Mutating a minibinder against a Streptomyces ABC transporter domain

A phenylalanine on a helix, beside a run of largely hydrophobic strands, marked the site on this target, an ABC transporter domain-containing protein from Streptomyces.

Target sequence, possibly one domain of the protein: MFWDDTDLATADAESVWRHVGLVPQQHGHWPLAARENITLGQPRGHTDERVWDAAERVGMADVLRGLPDQLSTLLARSVWGGHELSGGQWQRLACARAMYREPAVLVLDEPTSEMDARGEHQIFRELRAMAPDRITVVVTHRLDNVRMADRVLVLDHGRIREEGSFDELVAADGSLLAELYELSQDR

Starting 65-residue minibinder: MFLLLLFIDEDKITLSVKAYKKDENTYIVELDLIDPETGRSVELEFEISFDDDGKYKIRIRIRVR

In silico complex, binder last:
Amino acid sequence: MFWDDTDLATADAESVWRHVGLVPQQHGHWPLAARENITLGQPRGHTDERVWDAAERVGMADVLRGLPDQLSTLLARSVWGGHELSGGQWQRLACARAMYREPAVLVLDEPTSEMDARGEHQIFRELRAMAPDRITVVVTHRLDNVRMADRVLVLDHGRIREEGSFDELVAADGSLLAELYELSQDR
Amino acid sequence: MFLLLLFIDEDKITLSVKAYKKDENTYIVELDLIDPETGRSVELEFEISFDDDGKYKIRIRIRVR
């Protein structure tokens, strides 16, 4: 069977990319209008409804409505006409970009590193709400929202030290996750 | 240390995990996510490379079966 073991490099045909989304740690800050930063030249439909839906999910809708030209506002650093976003706002926009495509598999690499606690919690709440319909994997070293995941893998020195739900791991004697989580709560 | 946080419907998806060292500074974590009713699966391969400063880079390969 010709498709059974196809990797991404040999099957990066359009069908694989429609089913997979990636939010890399180093995401693009494209000198494009806000709309095009979400759609990246591949709009879904003829209206902005899906663009606004993606923005709403990541907490960017009110920011974008407040811009001089809303979705048509140029997000550029140029001498003329660009509106600059914060690092955390760019992270939210990168999440919106991935969610806009509605992938079956979503992988996020440190997606909230520049967000405050409220923004991070909002992203994780949205990721949890999507779980019935997709597979989502978040790579992170932050402990604040680990409880929201269905499964946690603790990796240390390239080895899986622990695997389980948050509740299973914090109930286990000597859990590294439990220890580190308790320390994070004492701040 | 870092975490992989999975948001999956555990009633519908079976998870299988492997981890191993590829070379001196590179580690592989493989996740197989399987729908046992259909037999369809997704394989996620995380290639984790460390530089001389201890910072890491992750390359992700995805296969759908």

Every structure and effect described here came from computational prediction, and none was measured. Each variant was built from the incumbent, the best design up to that point, and compared with it. Mutations always refer to the binder.

Variant 1. F7V changed a first-strand residue that lay against target F124, L127, R128, T136, V138, M148 and A149. When modeled, it appeared to impair binding and was dropped. Valine kept the backbone hydrogen bond to target T136, but its side chain reached only R128, probably leaving a broad pocket underfilled.

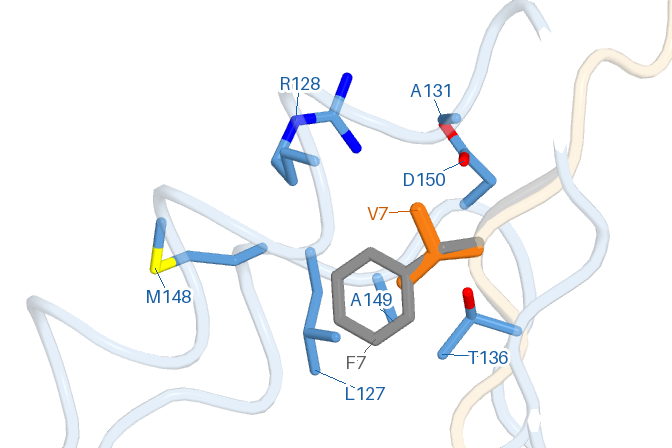
F7V near target L127, R128, M148 and A149, with the old side chain gray, the new one orange and target residues blue. Throughout, dashed lines are the polar contacts of just the one model drawn; a bond that most other predictions lack is treated as absent in the text.

Variant 2. L4Y, L15I, A19M and L33K came together. L4 had touched target V139, L153 and L155, L15 had grazed E163, A19 had met I160, and L33 had met I135. With the binder so modified, predicted affinity fell steeply, and the incumbent stayed. No reliable pose emerged. Crowding or a charge on a hydrophobic surface may have contributed, but no mutation could be singled out.

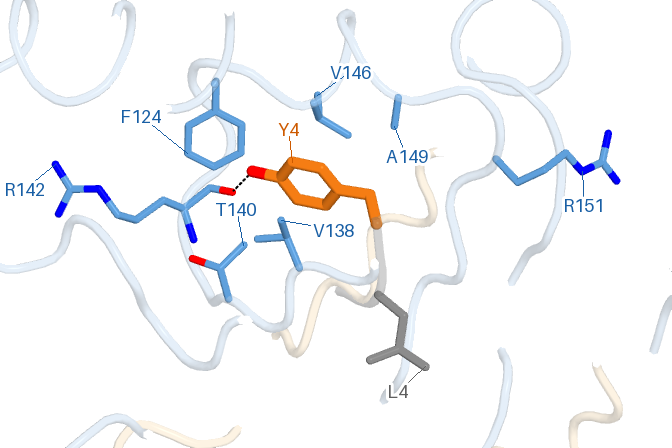
L4Y, shown with target residues including V138, T140 and R151.

Variant 3. I8L altered a loop residue that touched target I135 and hydrogen-bonded to D150 through its backbone. Predicted affinity was maintained, and isoleucine stayed. Leucine made the same contacts, as might be expected of a similarly sized hydrophobe.

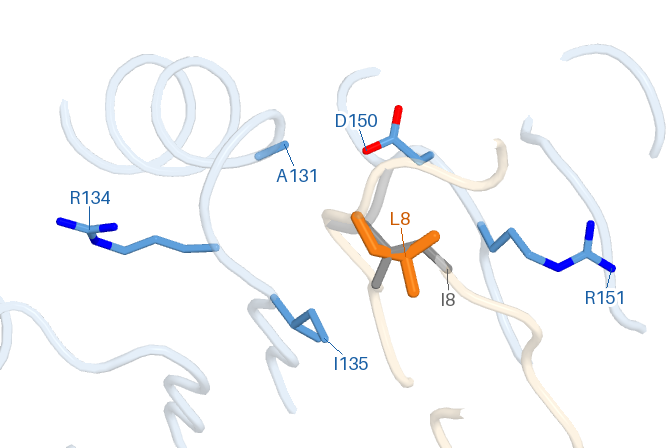
I8L near target I135, D150 and R151.

Variant 4. I60Q replaced a fifth-strand residue resting on target V107. It was likely a setback and was discarded. Glutamine only brushed V107, and binder R61 lost its salt bridge to target D7. A polar amide probably suited this greasy spot poorly.

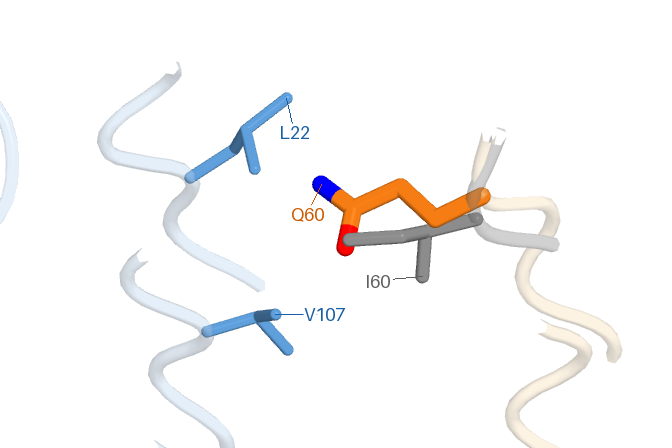
I60Q near target L22 and V107.

Variant 5. I60V revisited the contact with target V107, alongside V64F, whose valine had no steady partner. The pair strengthened predicted binding and became the incumbent. V60 touched target W3 and formed a backbone hydrogen bond with target F2, while F64 reached target H19, V20 and V105. Either strand pairing or the added aromatic surface could have explained the gain.

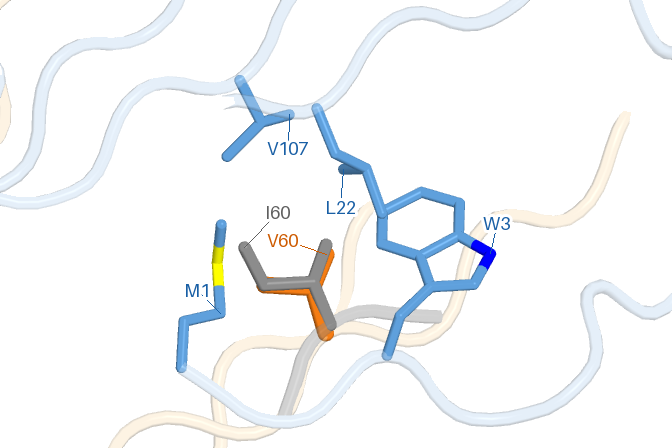
I60V near target M1, W3, L22 and V107.

Variant 6. F2N removed a ring that lay against target L155. With it, the binder's modeled hold loosened, so phenylalanine stayed. The backbone bond to L155 survived but the side-chain contact vanished, suggesting that the position needed nonpolar surface.

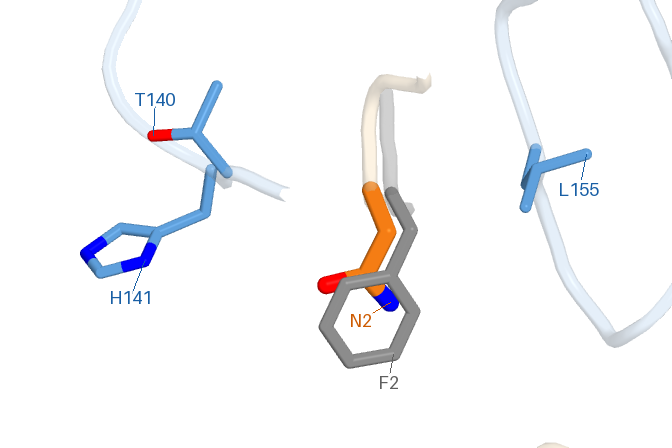
F2N near target T140, H141 and L155.

Variant 7. L6F enlarged a residue that touched target R151 and L153 and made backbone bonds to D150 and R151. In the model it appeared to impair binding severely, and it was rejected. The ring traded target L153 for V137, while binder V42 and F46 lost target V105 and V139, respectively. Its bulk may have disturbed the neighboring strands.

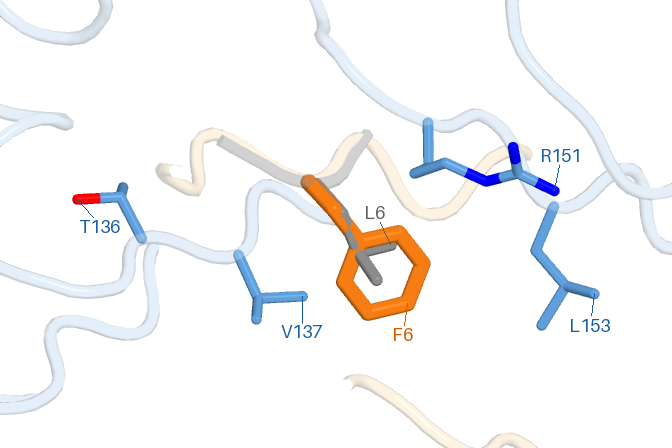
L6F near target V137, R151 and L153.

Variant 8. F2L returned to the ring beside target L155. Through this mutation predicted affinity rose, giving a new incumbent. Leucine kept L155 and added target V139, T140 and H141. A flexible hydrophobe seemed to fit where a rigid ring or a small amide did not.

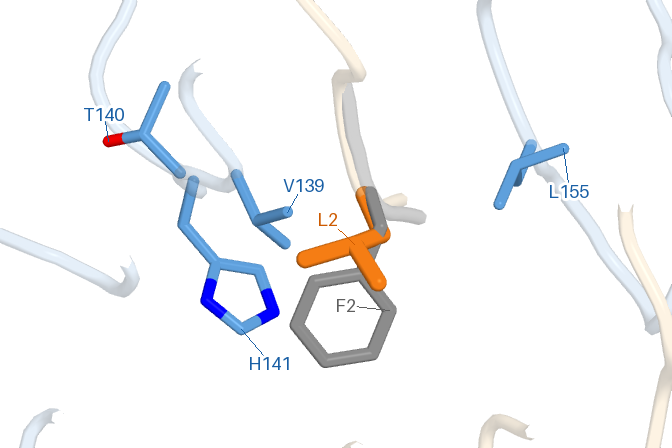
F2L near target V139, T140, H141 and L155.

Variant 9. L2Y, D9N, L31F and F64M were combined. L2 had touched target V139, T140, H141 and L155, and F64 had touched V20 and V105. D9 had grazed target A131 and P132, and L31 had grazed V137 and L153. Predicted affinity worsened sharply, and the set was dropped. Y2 retained only target L155, M64 shifted to H19, N9 met P132, and F31 skimmed L153. Lost packing at positions 2 and 64 was a plausible cause, though neither was isolated.

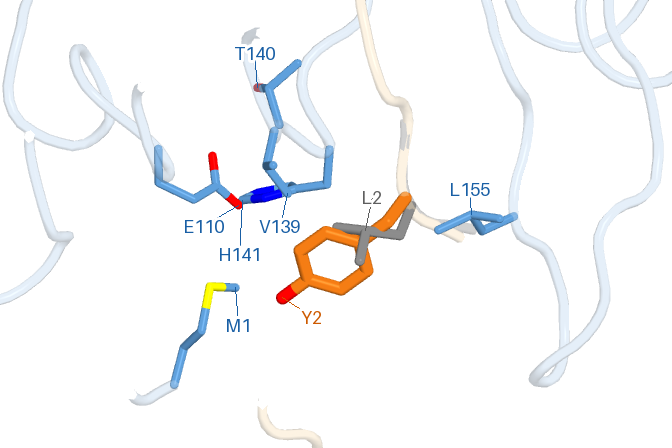
L2Y near target V139, T140, H141 and L155.

Variant 10. Y27W changed a third-strand residue touching target G158. It was likely an improvement and was carried forward. Tryptophan spread across target L155, D156, H157 and G158, and binder Y20 gained a backbone bond to G158. The wider ring probably covered this turn more fully.

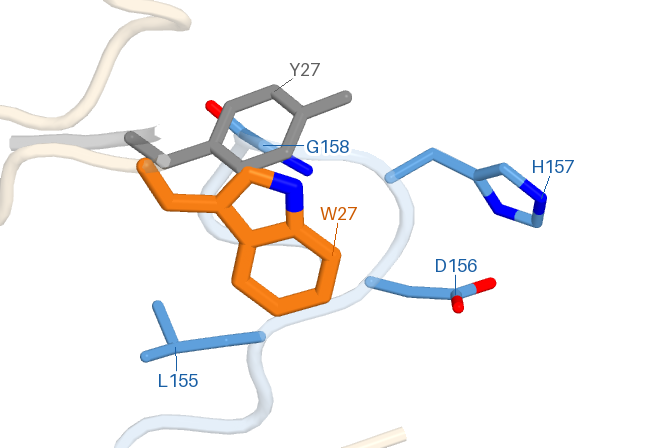
Y27W near target L155, D156, H157 and G158.

Variant 11. I58Q replaced a residue that lay on target V139 and made a backbone bond to target F2. It greatly weakened predicted binding and was rejected. Glutamine still touched V139 and gained a hydrogen bond to target D109, but the bond to F2 disappeared. The new bond perhaps could not repay the cost of burying an amide.

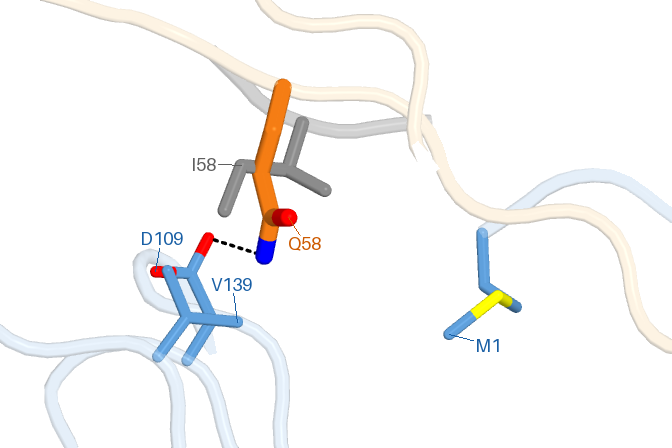
I58Q near target M1, D109 and V139.

Variant 12. L6D, F7Y, K12I and F64L were tried together. L6 had touched target V137, R151 and L153, F7 had filled the pocket by F124, K12 had grazed P132, and F64 had met target T6, V20 and V105. The modeled hold loosened drastically, and the incumbent stood. No trustworthy pose remained. Adding a charge and a hydroxyl to the central strand may have been costly, but the individual effects were unknown.

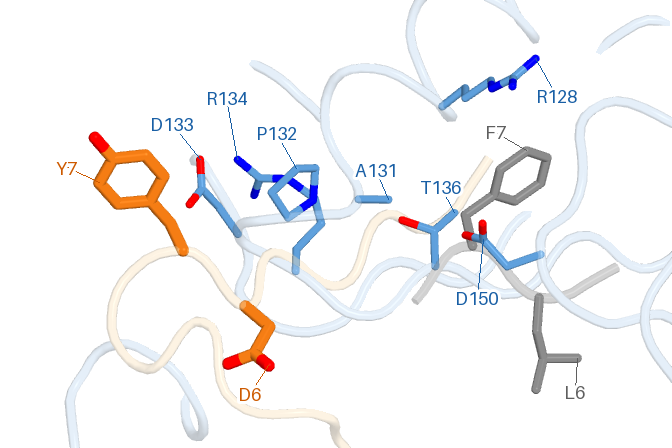
F7Y and L6D laid onto the earlier design's pose, with target residues including R128, T136 and D150.

Variant 13. L5F enlarged a residue touching target F124, T140, V146, A149 and V152. As modeled, it appeared to leave binding unaffected and was not adopted. The ring met the same partners, so this pocket seemed to accept extra bulk without rewarding it.

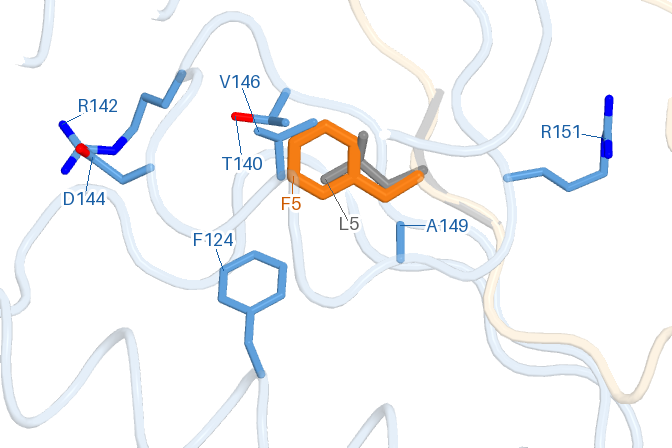
L5F near target F124, T140, V146 and A149.

Variant 14. I8Y, K21L, L44M and I62V arrived together. I8 had touched target I135, K21 had touched H157, and L44 had touched V105. I62 had met target V20 and made a backbone bond to target D7. Predicted affinity rose, and this variant became the incumbent. Y8 added target R151, L21 added G158, and M44 added V137, while V62 kept V20 but lost the backbone bond. Broader coverage probably helped, though the credit could not be divided.

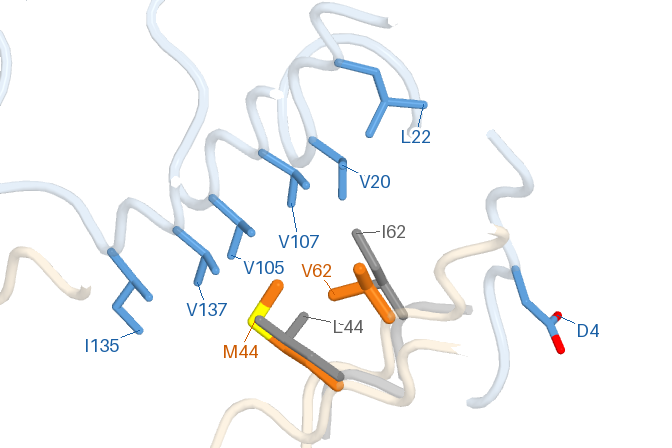
I62V and L44M near target V20, V105, V107 and V137.

Variant 15. L6H was paired with M44F. L6 had lain against target R151 and L153, and M44 against V105 and V137. Predicted affinity worsened greatly, and both were discarded. The binder took a different pose, with H6 beside target H141 and L143, and F44 on L153. Either mutation may have unsettled the original strand alignment.

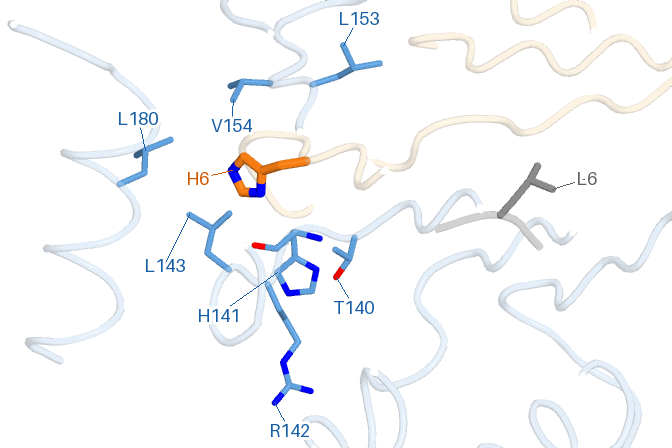
L6H with the old binder laid onto the new pose, near target H141, L143 and L153.

The best design was variant 14, carrying F2L, I8Y, K21L, Y27W, L44M, I60V, I62V and V64F. It was predicted to bind far better than the start, with a confidently modeled interface.

Final sequence: MLLLLLFYDEDKITLSVKAYLKDENTWIVELDLIDPETGRSVEMEFEISFDDDGKYKIRVRVRFR

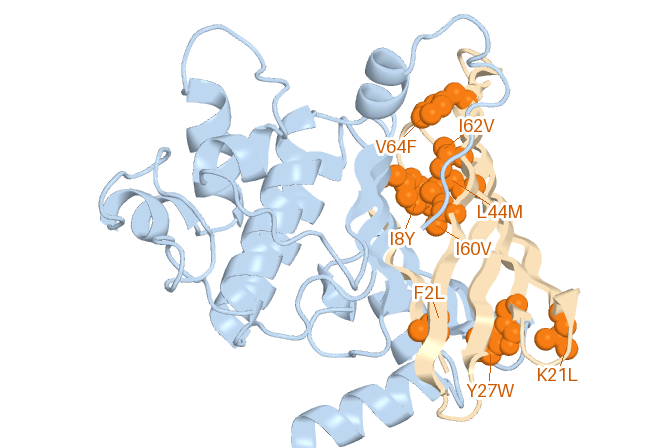
The whole final complex, with the target pale blue, the binder pale orange and side chains that differ from the start as orange spheres.

Overall, the predictions favored a hydrophobic first strand, hydrogen-bonded through its backbone to target T136, V138 and T140 and to the stretch from D150 to L155. On the binder, they favored leucine at 2 and 6, leucine or phenylalanine at 5, and phenylalanine at 7 for the pocket by target F124. Tryptophan at 27 suited the target's L155 to G158 turn, and aliphatic residues suited 58 and 60. Y8, L21, M44, V62 and F64 were supported only in combinations. The predictions disfavored polar amides at 2, 58 and 60, shrinking position 7 to valine, and every replacement tried for L6, although only phenylalanine was tested there alone.